This site asks a binder to do several kinds of chemistry at once. The target, an SMI1/KNR4 family protein from bacteria, presents exposed tryptophan and phenylalanine rings that want nonpolar cover. Close by lie acidic side chains, a few lysines, and polar backbone that needs hydrogen-bonding partners. An antibody Fv has to bury the greasy parts without stranding the charged ones. Everything below, structures and outcomes alike, is computed rather than measured: the effect of each change is read from how a structure prediction model rates the interface.

Target sequence: MNNYQELLPTGYQWVKKQSIFGYEPFSQLQPWYLLSEEKIFWVHKNWRTDKKILVFAQRQDCDSLAGINFDENLNEFNEIYLIQGWTPEGFEIIETYKTFWEWFKSVIDDIQEWVEVE

Starting antibody, heavy and light variable domains: VH: EVQLVESGGGLVKPGGSLRLSCAASGFTFSFPFMNWVRQAPGKGLEWVGRIGPPFPHQPTDYAAPVKGRFTISRDDSKNTLYLQMNSLKSEDTAVYYCTTRRYIYSTRTIEDYWGQGTLVTVSS VL: QSVLTQPPSVSGAPGQRVTISCTGSSSNIGGGNLVYWYQQLPGTAPKLIIYGNNRRPSGVPDRFSASKSGPSASLAITGLQAEDEADYYCQSWDFSPDTPQVFGTGTKVTVL

In silico complex, binder last:
């Protein structure tokens, strides 16, 4: 019953249409992968918070997640939170990106670092 | 401090069942994927399966040798991970570990947490 | 059958360099998946010594290093010390839907 596609930013839609993404365990965006549609989820439905964050991506090598902040608005410029649930009270936001594209640039930085290691 | 403690291992006959527990503390248990990894005596490490967050669908994945016989579950109110093992075979004899990973942003490193392990012996 | 192949054992004298190979396939390391390395001392749980192909966690000495090329990875231990005597496992992820994590066969390092 969850149709998240219309909630996801234009940048996400473009990446998905280019087929330069995957889901676990494979991704062309390693170490990140986009969650399959059935695995996309709301943070507030899983943890003790009133924050509306829709998780759409995960690290392959650890349990860091990326989610879209839907605080009060649904638009393509919503912030992206990098989140981790390692506190007794719930999850924590450990990095914020102003847009999907800023998060995607960070994914490319991770890829560059990985590729340029010999 | 993150701590994982396995329990429930023991001796069981082939075809029998056993339930392992992994008590977790020091983090929000429902958030990370939690894994089971086993090691037969004198042998290497083998991934058994994992369980993810409870919503919208609590994902589970299993290694082929255990699929259909093992079930991973979690009780978030008790911060406890379970491994239900049915139709046990001698090749299931191993030390069973629960494990998970954390990215530490202040140091930009990965921390990897393992319990001490619990021994399961499947023998006549 | 997704397995990362390691030599069963390697040995070296104190102060020398040893290397441990880890050979996968296009469905795991060769497909671009990250490589982790674990040290396991006798009677203990594995300890992470390399993550993300070549990065060291805090407290791991810089005499441990690793690299990856194509379907293969390598762990190097320089300045070999008696406490390095342990089993070493590589670990990666496989594109098989039923086995996302895959471990190497393990290598016993012996200090002569």
């Amino acid at each position: 019953m969850n149709n998240y596609q219309e909630l996801l930013p234009t940048g996400y839609q473009w990446v998905k249409k280019q087929s330069i993404f995957g889901y676990e365990p494979f991704s062309q965006l390693q170490p990140w992968y986009l969650l399959s549609e059935e695995k996309i989820f709301w943070v507030h439905k899983n943890w003790r918070t009133d924050k509306k964050i829709l998780v759409f991506a995960q690290r392959q090598d650890c349990d860091s997640l990326a989610g879209i902040n839907f605080d009060e608005n649904l638009n393509e410029f919503n912030e992206i939170y990098l989140i981790q649930g390692w506190t007794p009270e719930g999850f924590e936001i450990i990095e914020t990106y102003k847009t999907f594209w800023e998060w995607f640039k960070s994914v490319i930085d991770d890829i560059q670092e990985w590729v340029e290691v010999e | 401090e993150v701590q994982l403690v396995e329990s429930g291992g023991g001796l069981v006959k082939p075809g029998g069942s056993l339930r392992l527990s992994c008590a977790a503390s020091g983090f929000t248990f429902s958030f990370p994927f939690m894994n089971w990894v086993r090691q037969a005596p004198g042998k290497g490490l083998e991934w058994v399966g994992r369980i993810g967050p409870p919503f919208p669908h609590q994902p589970t994945d299993y290694a082929a040798p255990v699929k259909g016989r093992f079930t991973i579950s979690r009780d978030d109110s008790k911060n406890t991970l379970y491994l239900q093992m049915n139709s046990l075979k001698s090749e299931d004899t191993a030390v069973y570990y629960c494990t998970t990973r954390r990215y530490i942003y202040s140091t930009r490193t990965i921390e990897d947490y393992w319990g001490q392990g619990t021994l399961v012996t499947v023998s006549s | 059958q997704s397995v990362l192949t390691q030599p069963p054992s390697v040995s070296g004298a104190p102060g020398q360099r040893v290397t441990i190979s880890c050979t996968g396939s296009s469905s795991n390391i060769g497909g671009g998946n990250l490589v982790y390395w674990y040290q396991q001392l006798p009677g203990t749980a594995p300890k992470l010594i390399i993550y993300g192909n070549n990065r060291r966690p805090s407290g791991v000495p810089d005499r441990f290093s690793a690299s990856k090329s194509g379907p293969s990875a390598s762990l190097a231990i320089t300045g070999l010390q008696a406490e390095d005597e342990a089993d070493y496992y590589c670990q990666s992820w496989d594109f098989s839907p039923d086995t996302p994590q895959v471990f190497g066969t393990g290598t016993k390092v012996t200090v002569l």

Residues are numbered sequentially along each chain shown, not by an antibody scheme. In the starting model, the heavy chain covers Trp86 and the strands beside it, while the light chain sits over Asp61, Glu113 and Trp114.

## Variant 1: heavy-chain F27H

Binding affinity following F27H is predicted to turn out lower, so the starting antibody remains the best design so far. Heavy-chain Phe27, in the first CDR loop, lies against the target's Trp86. The model cannot place His27 with any confidence. A likely reason is that histidine is more polar than phenylalanine and makes a poorer partner for a large nonpolar ring.

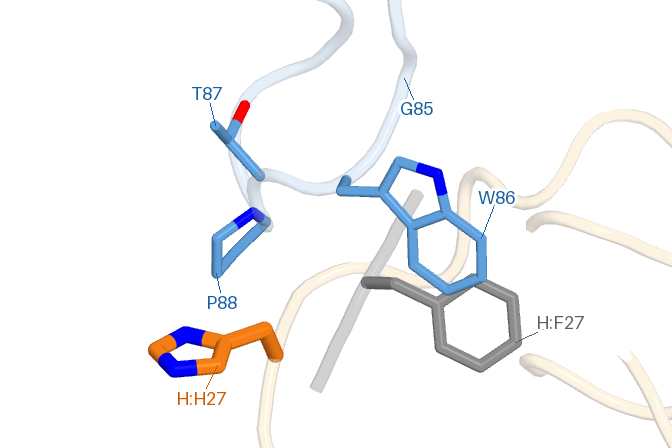
Heavy-chain F27H laid onto the earlier design's pose, with the old side chain in gray, the new one in orange and target residues Gly85, Trp86, Thr87 and Pro88 in blue. Throughout, dashed lines are the polar contacts of just the one model drawn; the discussion ignores those that don't recur across predictions.

## Variant 2: light-chain L34Q + W93Y

This is the binder carrying L34Q + W93Y, which is predicted to match the best design so far; the starting antibody is kept. Light-chain Leu34 rests on target Asp61 and Trp114, and Trp93 covers Gln60 and Asp61. In the variant, the Gln34 side chain hydrogen-bonds to the backbone of Glu113, and Tyr93 reaches Asp61 and Trp114. Heavy-chain Arg108 gains salt bridges to Asp110 and Glu113, but hydrogen bonds to Trp47, Gln30 and Asp61 disappear. These gains and losses may simply offset each other.

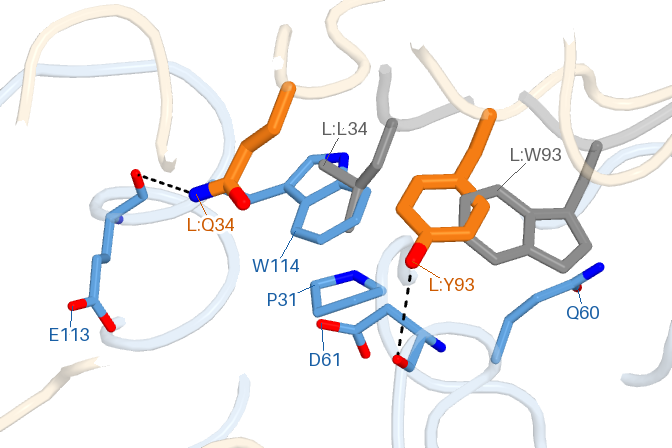
Light-chain L34Q and W93Y beside target residues Pro31, Gln60, Asp61, Glu113 and Trp114.

## Variant 3: heavy-chain F55Y

After F55Y, the binder is predicted to show a gain in affinity over the best design so far, and it takes that place. Heavy-chain Phe55, in the second CDR loop, sits against target Lys45 and Asn46, with its backbone hydrogen-bonded to Asn46. Tyr55 keeps that bond and the Lys45 contact, and now also meets Phe41. Tyrosine probably suits this mixed surface because it keeps the ring while adding a polar hydroxyl, though the model shows no hydrogen bond from that group.

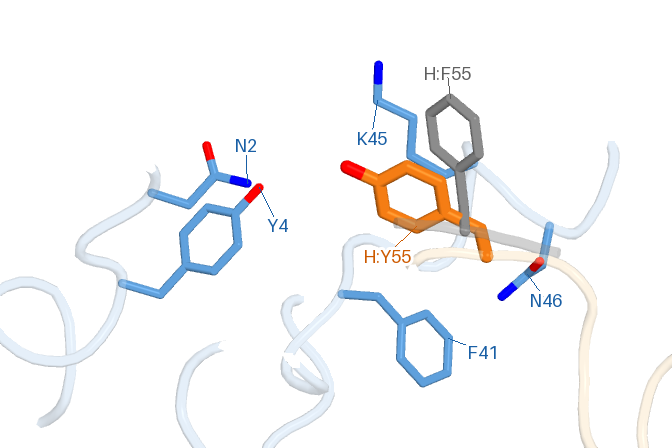
Heavy-chain F55Y beside target residues Asn2, Tyr4, Phe41, Lys45 and Asn46.

## Variant 4: heavy-chain F27P + light-chain N53D

For this binder, F27P + N53D is predicted to hinder binding severely, and the F55Y design is retained. Heavy-chain Phe27 still covers target Trp86, while the side chain of light-chain Asn53 hydrogen-bonds to the backbone of Trp114. Neither replacement is placed reliably. Proline's lack of an aromatic ring may contribute, but the pair does not show how much each mutation costs.

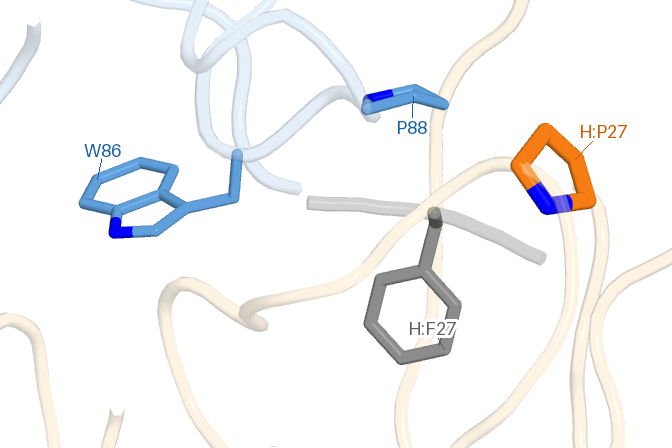
Heavy-chain F27P beside target residues Trp86 and Pro88.

## Variant 5: heavy-chain F27N

Carrying F27N, the complex with the target appears far less stable in the prediction than the best design so far, which is unchanged. The contact at stake is again heavy-chain Phe27 against target Trp86, and Asn27 has no dependable position in the model. Asparagine is small and polar, so it presumably cannot replace the nonpolar surface of the lost ring.

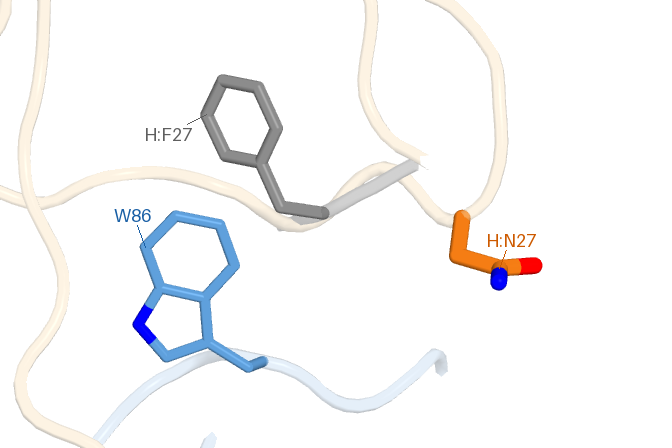
Heavy-chain F27N laid onto the earlier design's pose, beside target residue Trp86.

## Variant 6: heavy-chain R101H + I110V

Binding affinity following R101H + I110V is predicted to turn out much lower, and the mutations are not carried forward. Both positions are in the third heavy-chain CDR loop. The Arg101 side chain hydrogen-bonds to the backbone of target Asp61, and Ile110 lies on Cys62. The model settles on no clear position for either new residue. Histidine is shorter than arginine and less reliably charged, which may weaken the hold near Asp61, but I110V could also play a part.

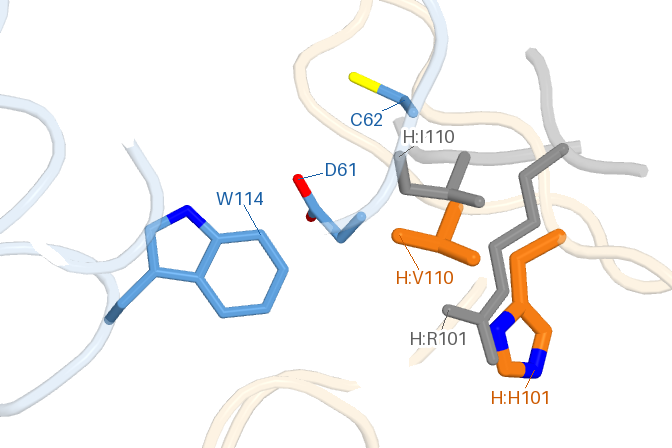
Heavy-chain R101H and I110V beside target residues Asp61, Cys62 and Trp114.

## Variant 7: heavy-chain T28Y + P54L

This is the binder carrying T28Y + P54L, which is predicted to underperform the best design so far, so the F55Y design stays. Heavy-chain Thr28 nestles against target Gly85 and Gly90, and its side chain hydrogen-bonds to the backbone of Gly85 and Thr87. Pro54 has only marginal contact with Asn46. Both replacements are poorly defined in the model. Tyrosine is much bulkier than threonine and may not fit so close to the target, although the two mutations are not separated.

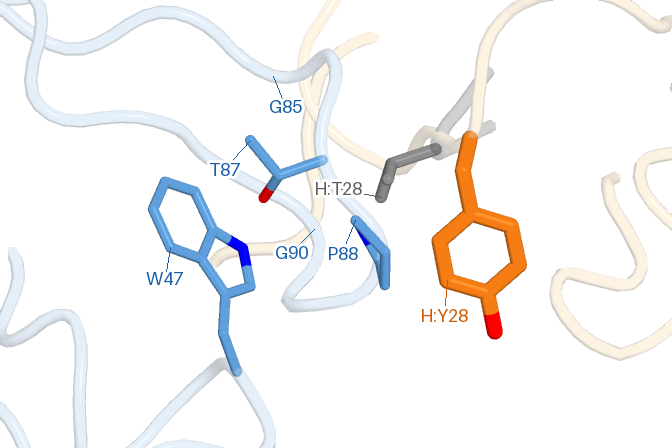
Heavy-chain T28Y beside target residues Trp47, Gly85, Thr87, Pro88 and Gly90.

## Variant 8: heavy-chain F31T + light-chain L34E

After F31T + L34E, the binder is predicted to show a large loss in affinity relative to the best design so far, which stands. Heavy-chain Phe31 is a hub, touching target Trp47, Asp63, Leu65, Ile83, Gln84, Gly85 and Phe91. Light-chain Leu34 covers Pro31 and Trp114. The model gives no trustworthy position for Thr31 or Glu34. Both mutations remove nonpolar surface, which probably matters here, but their shares of the loss remain unknown.

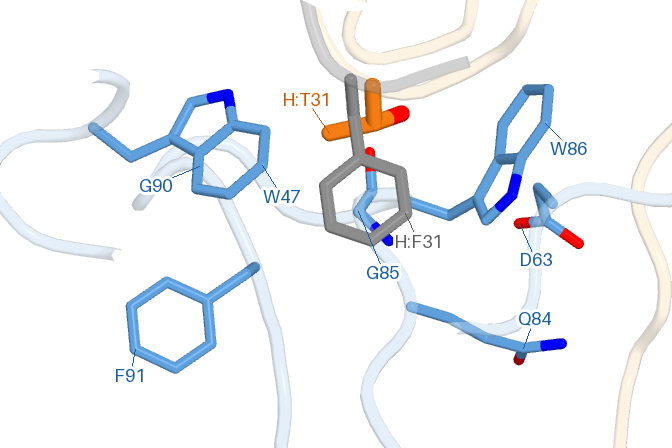
Heavy-chain F31T laid onto the earlier design's pose, beside target residues Trp47, Asp63, Gln84, Gly85, Trp86, Gly90 and Phe91.

## Variant 9: heavy-chain R101Q

For this binder, R101Q is predicted to hinder binding strongly, and the best design so far keeps its arginine. This mutation tests heavy-chain Arg101 alone, whose side chain hydrogen-bonds to the backbone of target Asp61. Gln101 is not confidently placed. Glutamine can still hydrogen-bond, but it is shorter and uncharged, which suggests that arginine's length, charge or both are needed.

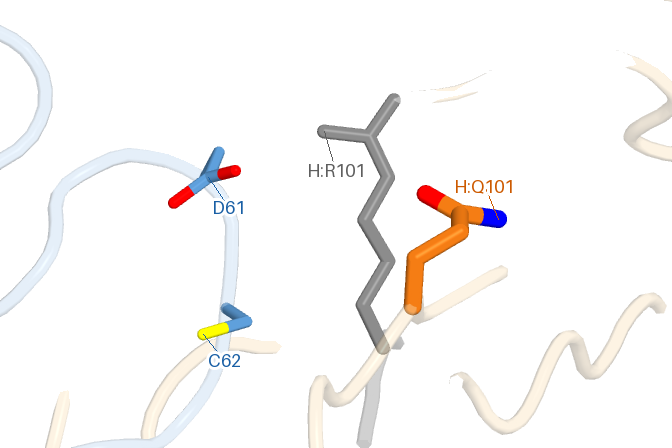
Heavy-chain R101Q laid onto the earlier design's pose, beside target residues Asp61 and Cys62.

## Variant 10: light-chain R55L + W93S

Carrying R55L + W93S, the complex with the target appears much less stable in the prediction than the best design so far, which is kept. Light-chain Arg55 forms a salt bridge with target Glu113, and Trp93 covers Gln60 and Asp61. Neither Leu55 nor Ser93 has a well-defined position. Leucine cannot form a salt bridge, a probable cost beside an acidic residue, but the loss of the large Trp93 ring cannot be ruled out as the main cause.

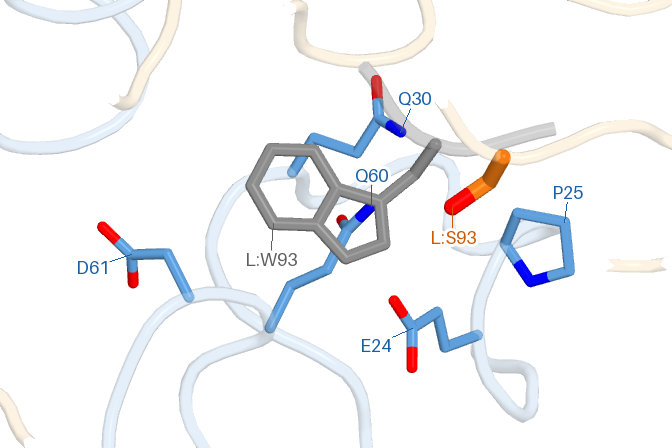
Light-chain W93S beside target residues Glu24, Pro25, Gln30, Gln60 and Asp61.

## Variant 11: heavy-chain Y105K + light-chain N54L

Binding affinity following Y105K + N54L is predicted to turn out higher, and both mutations are carried forward. Heavy-chain Tyr105 touches target Leu82, Ile94 and Glu95, with a hydrogen bond to Glu95. Lys105 stays on Ile94, and its side chain hydrogen-bonds to that residue's backbone. On the light chain, Asn54 gives up a hydrogen bond to the backbone of Glu116, and Leu54 lies on Val117 instead. That nonpolar match may help, but the pair leaves the credit undivided.

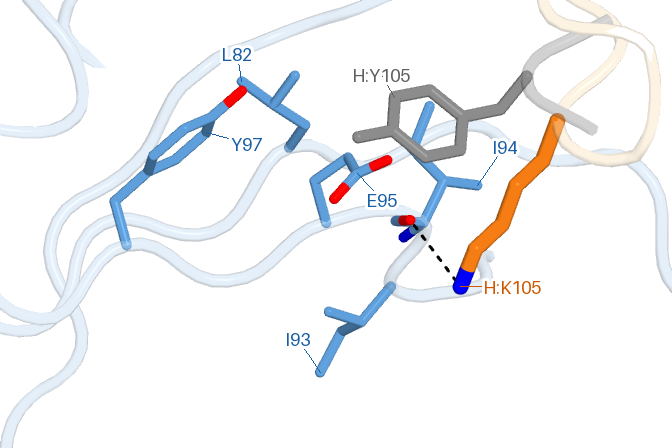
Heavy-chain Y105K beside target residues Leu82, Ile93, Ile94, Glu95 and Tyr97.

## Variant 12: heavy-chain R102H

This is the binder carrying R102H, which is predicted to fall far below the best design so far, so Arg102 is kept. Heavy-chain Arg102 lies across target Trp86, the same ring that Phe27 covers. The model is unsure where His102 goes. The shorter side chain probably covers less of the tryptophan.

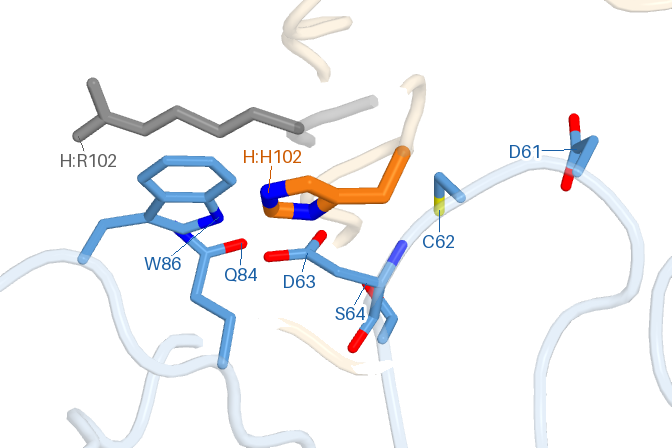
Heavy-chain R102H laid onto the earlier design's pose, beside target residues Asp61, Cys62, Asp63, Ser64, Gln84 and Trp86.

## Variant 13: light-chain N33G + Y36L

After N33G + Y36L, the binder is predicted to show a gain in affinity over the best design so far, and it becomes the new reference. Light-chain Asn33 touches target Phe26 and hydrogen-bonds to Gln30; Gly33 has almost no contact. Tyr36 hydrogen-bonds to Asp61 and lies against it; Leu36 keeps only the packing. The direct contacts therefore do not explain the gain. Elsewhere, the side chain of heavy-chain Arg101 regains its hydrogen bond to the backbone of Asp61, and the smaller light-chain residues may let the interface settle more closely.

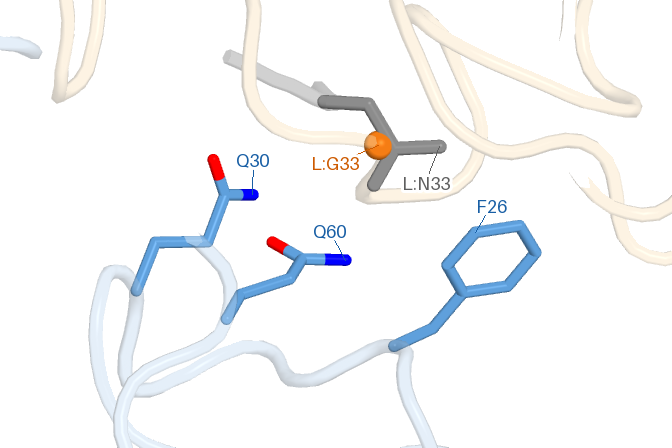
Light-chain N33G beside target residues Phe26, Gln30 and Gln60.

## Variant 14: heavy-chain F33L + light-chain L34Q

For this binder, F33L + L34Q is predicted to hinder binding, and neither mutation is kept. Heavy-chain residue 33 has only slight contact with target Gln58 before and after. Light-chain Leu34 covers Gln30, Pro31, Gln60 and Asp61. Gln34 hydrogen-bonds to Gln60 through its side chain but loses Pro31. Exchanging nonpolar surface for a polar group may be the cost, though F33L is also present.

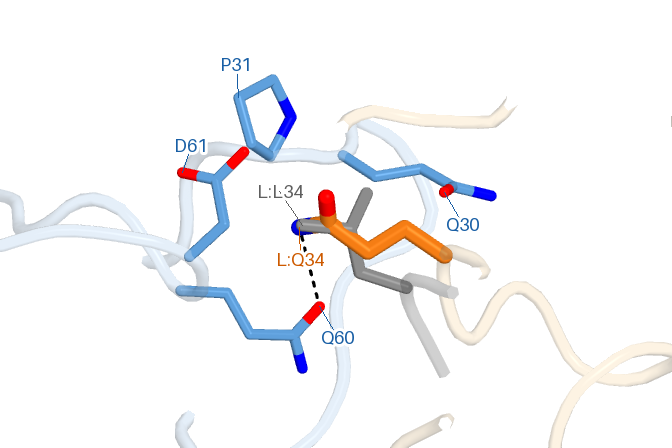
Light-chain L34Q beside target residues Gln30, Pro31, Gln60 and Asp61.

## Variant 15: light-chain L34Q

Carrying L34Q alone, the complex with the target appears less stable in the prediction than the best design so far, which stays in place. Gln34 again hydrogen-bonds to target Gln60 and touches Asp61 and Trp114, but its contacts with Gln30 and Pro31 are gone. Heavy-chain Lys105 also loses its hydrogen bond to the backbone of Ile93. The new polar bond apparently does not repay the lost nonpolar cover.

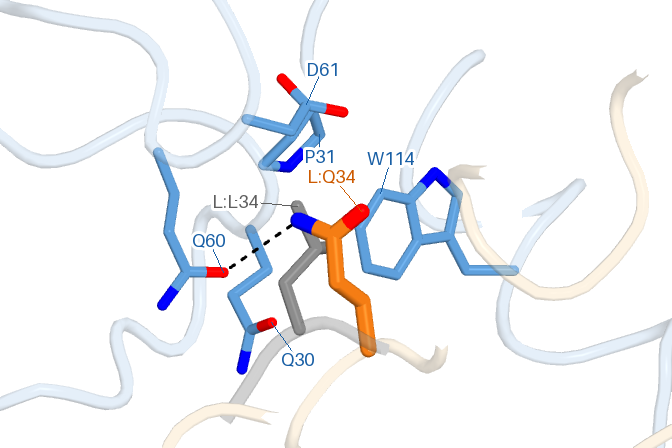
Light-chain L34Q beside target residues Gln30, Pro31, Gln60, Asp61 and Trp114.

## The overall best

The best design overall is the one that gains N33G + Y36L. It carries heavy-chain F55Y and Y105K with light-chain N33G, Y36L and N54L. It is predicted to bind far better than the starting antibody, with moderate confidence in the modelled interface.

Final antibody, heavy and light variable domains: VH: EVQLVESGGGLVKPGGSLRLSCAASGFTFSFPFMNWVRQAPGKGLEWVGRIGPPYPHQPTDYAAPVKGRFTISRDDSKNTLYLQMNSLKSEDTAVYYCTTRRYIKSTRTIEDYWGQGTLVTVSS VL: QSVLTQPPSVSGAPGQRVTISCTGSSSNIGGGGLVLWYQQLPGTAPKLIIYGNLRRPSGVPDRFSASKSGPSASLAITGLQAEDEADYYCQSWDFSPDTPQVFGTGTKVTVL

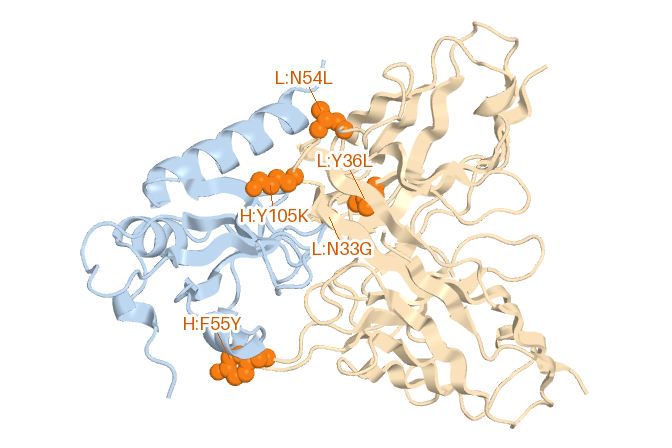
The whole final complex, with the target in pale blue, the binder in pale orange and the side chains that differ from the start as orange spheres.

## What this target wants from a binder

The predictions favor nonpolar, aromatic cover over Trp86. Heavy-chain Phe27 is the clearest case: histidine and asparagine each fail alone, and proline fails alongside another mutation. Heavy-chain Phe31 probably needs similar bulk, though its only replacement is tested in a pair.

They also favor keeping two heavy-chain arginines: Arg101 at Asp61, where glutamine alone is costly, and Arg102 across Trp86, where histidine is. Light-chain Arg55 suits the acidic patch at Asp110 and Glu113, but the evidence comes from a paired loss. Heavy-chain position 55 favors tyrosine over phenylalanine.

Light-chain position 34 favors leucine in the later design; glutamine is tolerated only in the starting antibody, together with W93Y. Lys105 on the heavy chain and Leu54, Gly33 and Leu36 on the light chain all belong to improved designs, but arrive in pairs, so their individual value is open. What to avoid is small or polar replacements for the rings over Trp86, shortened arginines, and, more tentatively, extra bulk at heavy-chain Thr28.